A phenylalanine at the very end of a helix, flanked by a glutamate and a histidine, stands out in the site considered here on GrpE, the nucleotide exchange factor of Buchnera aphidicola. Much of the rest of the site is helical and rich in leucine and isoleucine. The binder is a minibinder of 65 residues, built from two helices joined by a loop.

Target sequence: MKYEKKNNELHETKKNSKFYKIEKKIKILKKNIVELKKIEEKKIEKLFFRSEKDIQNAHKFSLETEISNFLPIIDSLERAIDTVKNMDSLIQEIPISLKLILNLLLNLLKEFHIRVIFDEKKLFNPDIHQAVVMIPSETIEKNNIISVMQKGYILHNRLLRAALVTVSSGKNKN

Starting binder sequence: VRRRSRRERLRAAEAAQAIFKFAERFSRAGNPAGASPAERRRRRAAFKKLKKVLKKLLKALAEPD

Predicted starting complex, target first:
């Protein structure tokens, strides 16, 4: 009787200790699962935000190639206006219509966030300008643009075509 | 004089046709994401004005003297 009672209490104590250890381990694992879920949720949120930004950029620039291929046509229209303007003609309806079309076209490009690069008498910037030639100038400071030979264009924040410019080399010393 | 005028009318017609084709392609492709309803309305109005003037010019250039 004495030995059985002592053995039963030890067995109960050992049993309770085993269940207590298991319950502690379960609690720790549940806490770890909650922490991992929080980390995963933050990772998913970051990826979603980046993916949305990439989609927006793709839509912004979806027309880049078509616009770039059209720029020479705008150049040809401007040359045609200059040619017809110099005609000795009694009727000037054609030059007026061409100028109106150019203005409407340039306004349309503005609605698509296209800006023109036409920086006469400003500092040369190799990021958006391409120097064709450097020539001396008495009135234009060195490294400033004298004239724009061909207009450049920017779509939002991306260069479509650099402006072709002549740049001042400064005053002629001789 | 009449030959030179005909050549220049042909050049103007070719330019106007190229711009018209561009305006049609661009208006069909040009509804980028993020455009507001007001922006879309202004773009449609600008395309309409441009197409109208181009059609008038092309018609005038095609007519005989």
């Amino acid at each position: 009787m004495k030995y059985e009672k002592k053995n039963n209490e030890l067995h109960e104590t050992k049993k309770n200790s085993k269940f207590y250890k298991i319950e502690k381990k379960i609690k720790i694992l549940k806490k770890n699962i909650v922490e991992l879920k929080k980390i995963e949720e933050k990772k998913i949120e970051k990826l979603f935000f980046r993916s949305e930004k990439d989609i927006q950029n793709a839509h912004k620039f979806s027309l880049e190639t078509e616009i770039s291929n059209f720029l020479p046509i705008i150049d040809s229209l401007e040359r045609a206006i200059d040619t017809v303007k110099n005609m000795d003609s009694l009727i000037q309806e054609i030059p007026i219509s061409l100028k109106l079309i150019l203005n409407l076209l340039l306004n349309l490009l503005k609605e698509f966030h296209i800006r023109v690069i036409f920086d006469e008498k400003k500092l040369f910037n190799p990021d958006i300008h391409q120097a064709v030639v450097m020539i001396p100038s008495e009135t234009i400071e060195k490294n400033n643009i004298i004239s724009v030979m061909q207009k450049g264009y920017i779509l939002h924040n991306r260069l479509l075509r650099a402006a072709l410019v002549t740049v001042s080399s400064g005053k002629n010393k001789n | 004089v009449r030959r030179r005028s005909r050549r220049e009318r042909l050049r103007a017609a070719e330019a106007a046709q190229a711009i018209f084709k561009f305006a049609e392609r661009f208006s069909r492709a040009g509804n980028p994401a993020g455009a507001s309803p007001a922006e879309r309305r202004r773009r449609r109005a600008a395309f309409k004005k441009l197409k109208k003037v181009l059609k008038k010019l092309l018609k005038a250039l095609a007519e005989p003297d």

All structures and binding outcomes described here are computational estimates, and none has been measured. Each variant is made from the best design so far and compared with it. At the outset this is the starting design, which cannot be placed on the target with confidence.

The first variant carries valine in place of Ala18 and phenylalanine in place of Arg43, and it is predicted to bind worse. The edits add hydrophobic bulk to the binder's first and second helices, respectively, and the phenylalanine also removes a positive charge. Neither design has a reliable pose, so there are no contacts to explain the loss, and it cannot be assigned to either edit alone. Both are dropped.

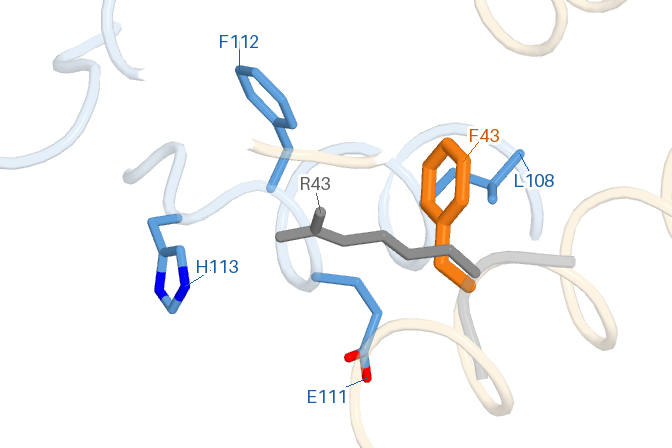
Phenylalanine in place of binder Arg43, with target Leu108, Glu111, Phe112 and His113; the old side chain is gray, the new one orange and the target's residues blue. These views use one predicted model apiece and draw its polar contacts as dashes; some don't hold up in repeat predictions, and the text doesn't count them.

Arginine in place of Leu50 also gives worse predicted binding. This puts a long, charged side chain where the binder's second helix had a hydrophobic one. Burying a charge is costly, which may matter if this position faces the target or the other helix, but the pose remains too uncertain to say. Leu50 stays.

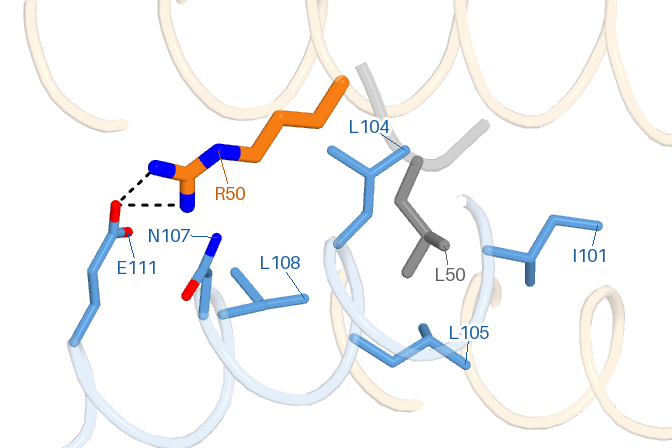
Arginine in place of binder Leu50, shown with target residues including Ile101, Leu104, Leu105 and Leu108.

With alanine in place of Leu54, predicted binding is about the same. Alanine suits a helix but offers much less surface for packing than leucine. Since the binder has no dependable position on the target before or after the edit, the result says little about what this residue could contribute in a settled complex. The edit is not kept.

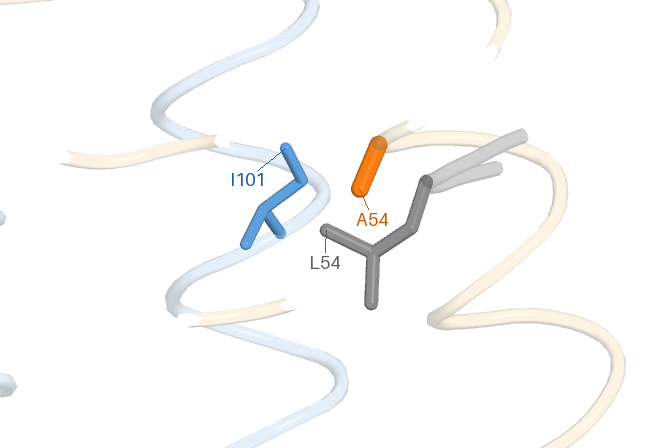
Alanine in place of binder Leu54, shown with target Ile101.

Glutamine in place of Leu57 likewise leaves the prediction essentially unchanged. A polar amide replaces a hydrocarbon side chain about one turn farther along the binder's second helix. Again no trustworthy contacts are available for comparison, and the leucine is retained.

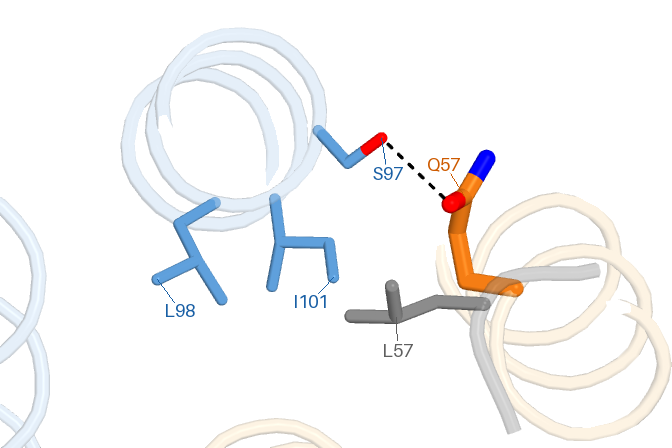
Glutamine in place of binder Leu57, shown with target Ser97, Leu98 and Ile101.

A variant with tryptophan in place of Leu61 is predicted to bind worse. The position, near the end of the binder's second helix, stays hydrophobic but must now accommodate a large, rigid ring system. The extra surface does not bring a confident pose, and the cause of the decline is unresolved. The edit is discarded.

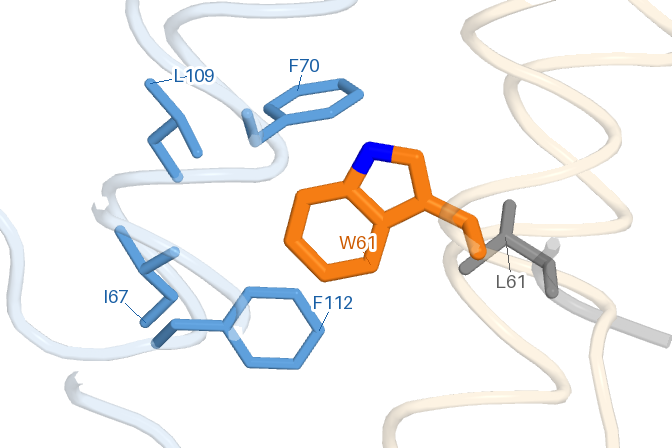
Tryptophan in place of binder Leu61, with the old binder laid onto the new pose and target Ile67, Phe70, Leu109 and Phe112 drawn.

Placing tryptophan at the binder's Lys49 position weakens predicted binding as well. The second helix loses a flexible, positively charged side chain and gains a bulky aromatic one. With the placement of the binder still uncertain, the effects of charge and size cannot be told apart. Lys49 is retained.

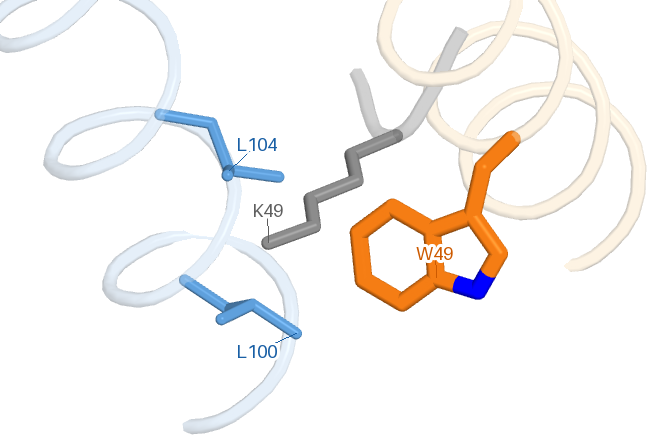
Tryptophan in place of binder Lys49, shown with target Leu100 and Leu104.

The next variant combines tryptophan in place of Arg43 with glutamine in place of Ala46, and its predicted binding is worse. The two positions lie about a turn apart on the binder's second helix, and the pose is again unreliable. Both variants with an aromatic residue at position 43 have fared poorly, but each includes another edit, so the arginine's own importance is not established. The starting design remains the best design so far.

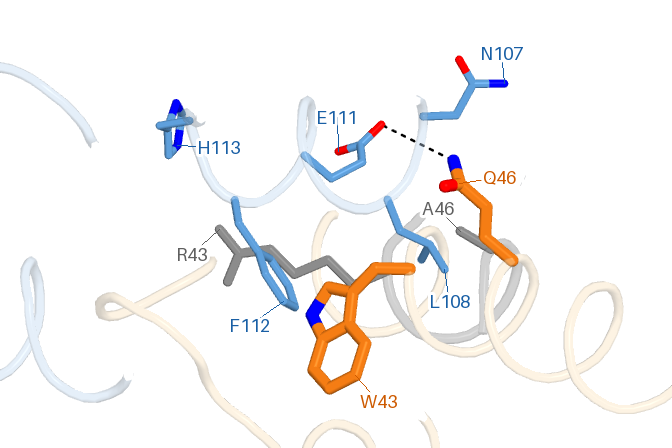
Tryptophan in place of binder Arg43 and glutamine in place of Ala46, shown with target Asn107, Leu108, Glu111, Phe112 and His113.

With leucine in place of Phe26, the binder is predicted to bind better. It now adopts a confident pose, in which Leu26, late in the first helix, packs against the target's Leu63, Leu108 and Phe112. These residues come from separate target helices and together form a hydrophobic patch. Leucine keeps the nonpolar character of phenylalanine in a smaller, more adaptable shape, and may fit where the flat ring does not. This is an inference, since the phenylalanine has no reliable contacts to compare. The edit is carried forward.

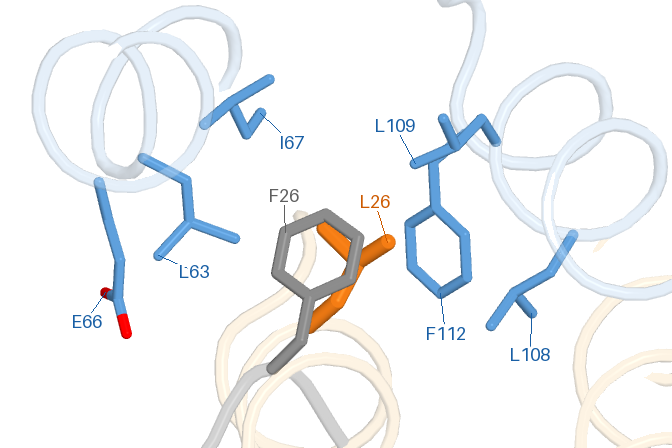
Leucine in place of binder Phe26, shown with target residues including Leu63, Leu108 and Phe112.

Lysine in place of Arg25 makes no appreciable difference to predicted binding. The binder's arginine, next to Leu26 in the first helix, lies against the target's Glu66 and forms a salt bridge with it, and lysine does the same. A positive charge on a long side chain therefore seems sufficient, with no special need for arginine's guanidinium group. The best design so far keeps Arg25.

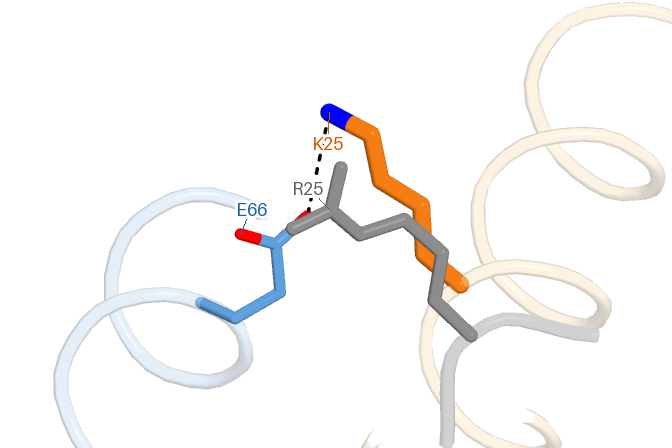
Lysine in place of binder Arg25, shown with target Glu66.

When alanine stands in place of Arg42, the design is predicted to bind worse. From the binder's second helix, Arg42 packs against the target's Glu111 and makes a salt bridge to it. Alanine only grazes the glutamate and has no charge to offer. Losing both the ion pair and the packing is the likely cause, which suggests that a polar contact beside the hydrophobic patch is worth preserving. Arg42 stays.

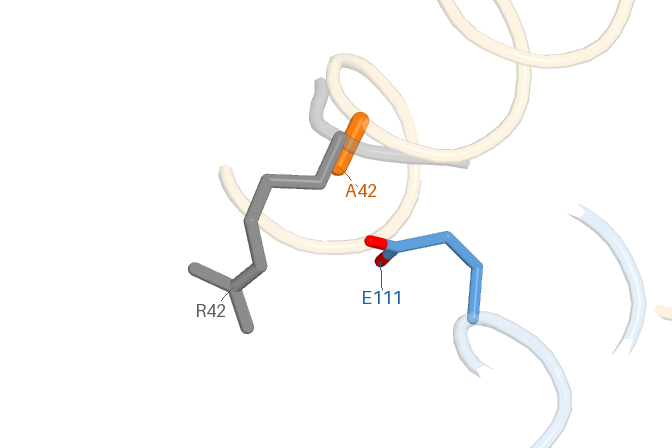
Alanine in place of binder Arg42, shown with target Glu111.

Glutamate in place of Ser5 improves predicted binding. The serine, near the start of the binder's first helix, makes no consistent contact with the target, whereas the longer glutamate reaches the target's Ile91 and packs against it. No salt bridge is involved. Besides adding this contact, glutamate may steady the helix, since it favors helical structure more than serine does and offsets some of the charge on the binder's surrounding arginines. Glu5 joins Leu26 in the best design so far.

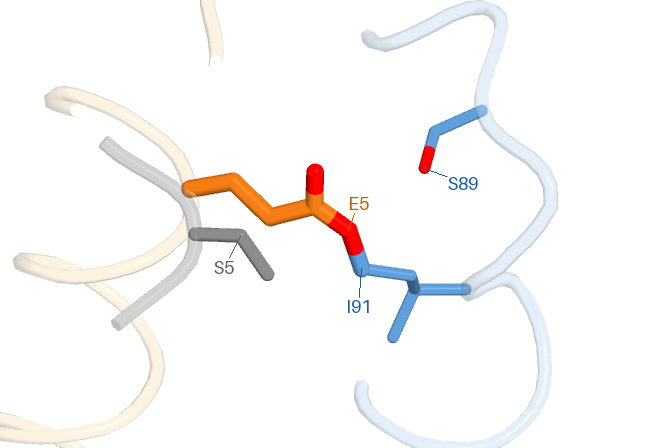
Glutamate in place of binder Ser5, with the old binder laid onto the new pose and target Ser89 and Ile91 drawn.

A variant with alanine in place of Val53 is predicted to bind better. The valine, in the binder's second helix, packs against the target's Leu100, Ile101 and Leu104, while alanine makes only light contact with them. Elsewhere, the binder's Glu8 loses its packing against the target's Val84. These reduced contacts do not explain the gain. Possibly the branched valine crowds the interface, or alanine's stronger preference for a helix helps the binder hold its shape. Ala53 is carried forward.

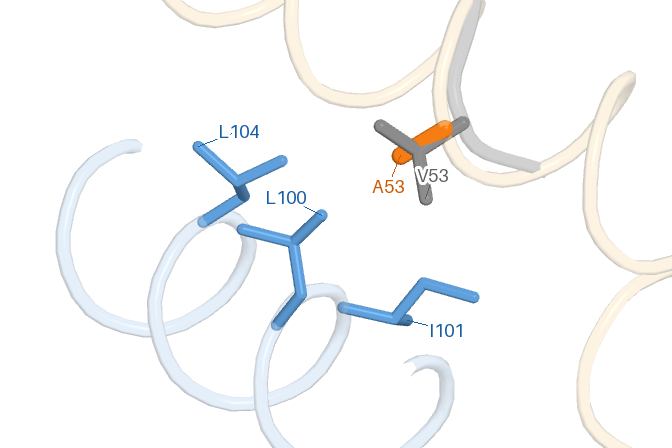
Alanine in place of binder Val53, shown with target Leu100, Ile101 and Leu104.

Predicted binding holds roughly level with alanine in place of Lys49. Both side chains merely brush the target's Leu104, so shortening this one removes little from the interface. The lysine's charge appears dispensable, and the earlier decline with tryptophan here may have more to do with bulk, although that variant had no reliable pose. The alanine is not adopted.

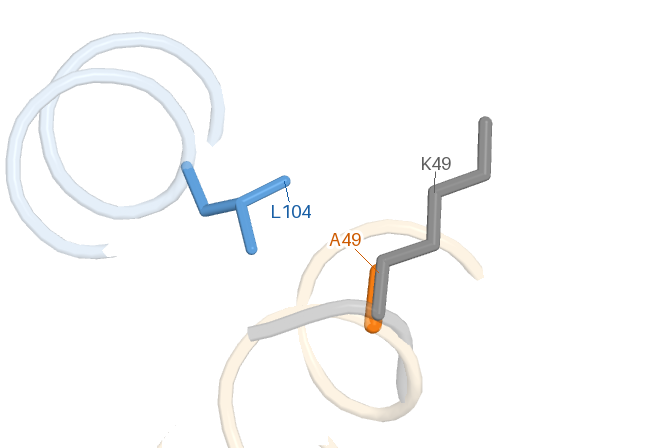
Alanine in place of binder Lys49, shown with target Leu104.

Methionine in place of Phe47 yields a design predicted to bind about as well as the best design so far. The phenylalanine, on the binder's second helix, has only marginal contact with the target's Leu108, and the flexible methionine packs against it more fully. The binder's Ala33 also gains packing against the target's His59, but its Leu50 loses packing against the target's Ile101. The gains and the loss may offset one another, and Phe47 is retained.

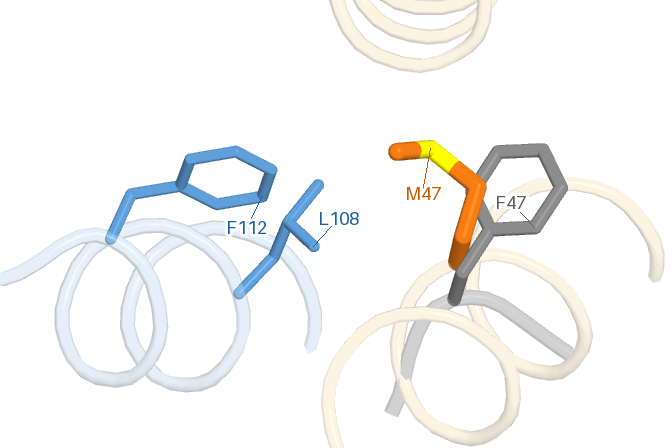
Methionine in place of binder Phe47, shown with target Leu108 and Phe112.

Little changes in predicted binding with glutamate in place of Ala33. This position is in the binder's loop, and neither residue keeps a steady contact with the target, so the new charge has no lasting partner there. Elsewhere, the binder's Phe47 gains packing against the target's Leu108 while Leu26 loses it against the target's Leu63, with no evident net effect. Ala33 stays.

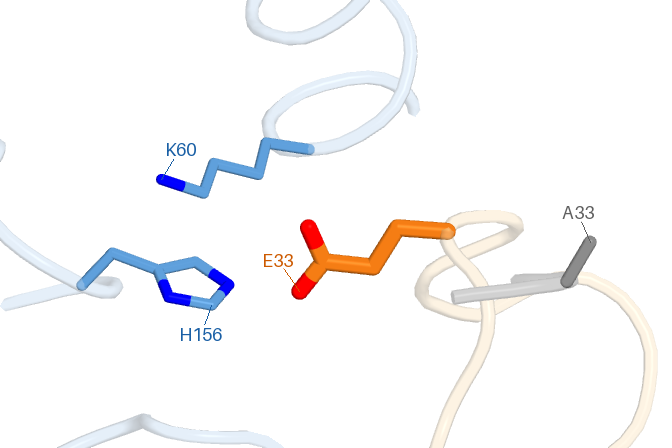
Glutamate in place of binder Ala33, with the old binder laid onto the new pose and target Lys60 and His156 drawn.

With phenylalanine in place of Gly30, the binder is predicted to bind worse. The glycine, in the loop after the first helix, just touches the target's Phe112, whereas the new ring packs against both Leu63 and Phe112. The added contact does not account for the decline. Glycine allows backbone angles that are difficult for other residues, so the loop may be strained without it, or the ring may crowd a patch already occupied by the binder's Leu26. The edit is dropped.

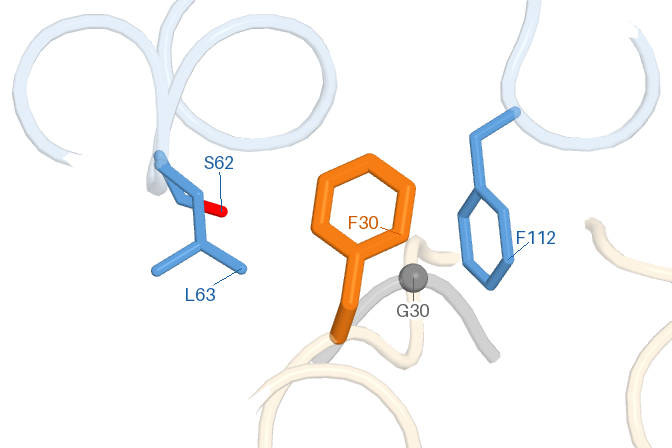
Phenylalanine in place of binder Gly30, shown with target Ser62, Leu63 and Phe112.

Isoleucine in place of Ala15, together with asparagine in place of Gly34, gives better predicted binding. Neither original residue has a consistent target contact. Ile15, midway along the binder's first helix, now packs against the target's Ser76 and Leu77, and Asn34 in the loop lightly touches the target's His59. The binder's Glu8 and Arg11 gain packing against the target's Thr83 and Ala80, respectively. Against these gains, Arg11 comes close to the like-charged target Arg79, and the binder's Leu50 loses packing against the target's Ile101. A closer fit along the first helix is a plausible explanation, but the edits are not tested separately and neither can take the credit alone. Both are kept.

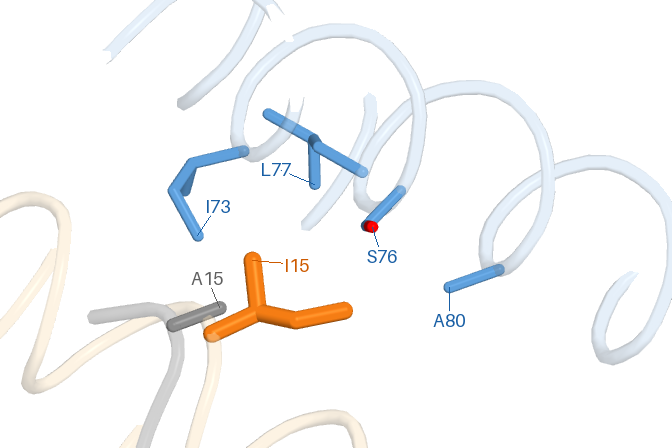
Isoleucine in place of binder Ala15, shown with target Ile73, Ser76, Leu77 and Ala80.

This variant is the best design overall. It differs from the start at Glu5, Ile15, Leu26, Asn34 and Ala53, has a confidently modelled interface, and is predicted to bind far better than the starting design.

Final binder sequence: VRRRERRERLRAAEIAQAIFKFAERLSRAGNPANASPAERRRRRAAFKKLKKALKKLLKALAEPD

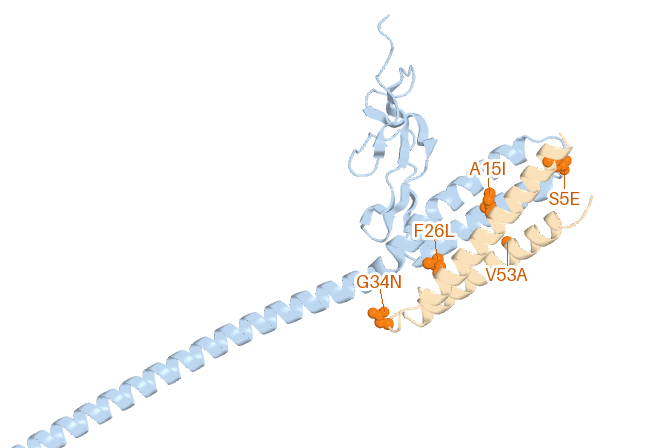
The whole final complex, with the target pale blue, the binder pale orange and the side chains that differ from the start as orange spheres.

For this target, the predictions favor two helices that cover its hydrophobic surface with nonpolar side chains of well-matched size. On the binder's first helix, leucine is preferred to phenylalanine at position 26, facing the target's Leu63, Leu108 and Phe112. The binder's Phe22 rests against the target's Glu66, Ile67, Phe70 and Leu109, and Ile19 against Phe70 and Leu105, although neither is varied here. Ile15, introduced alongside Asn34, extends this strip to the target's Ser76 and Leu77. Glutamate is favored over serine at binder position 5, and in the final model it contacts the target's Leu90.

On the second helix, the binder's Ala46 and Phe47 meet the target's Leu108, Leu50 meets Leu104 and Leu105, Leu54 and Leu57 meet Ile101, and Leu61 meets Ile94. Methionine serves about as well at position 47, and a small alanine is favored over valine at position 53. The predictions also support positive side chains opposite the target's glutamates: arginine or lysine at binder position 25 for Glu66, and Arg42 for Glu111. The binder's Arg43 adds a hydrogen bond to the backbone of the target's Glu111 and packs against Phe112.

The predictions argue against shortening the binder's Arg42 to alanine or replacing the loop's Gly30 with a large ring. With less certainty, because those variants lack a reliable pose, they also disfavor arginine at position 50, tryptophan at 49 or 61, and the paired edits that put an aromatic residue at 43. Overall, they favor side chains that fit the available space and pair with nearby charges over those that simply add hydrophobic bulk.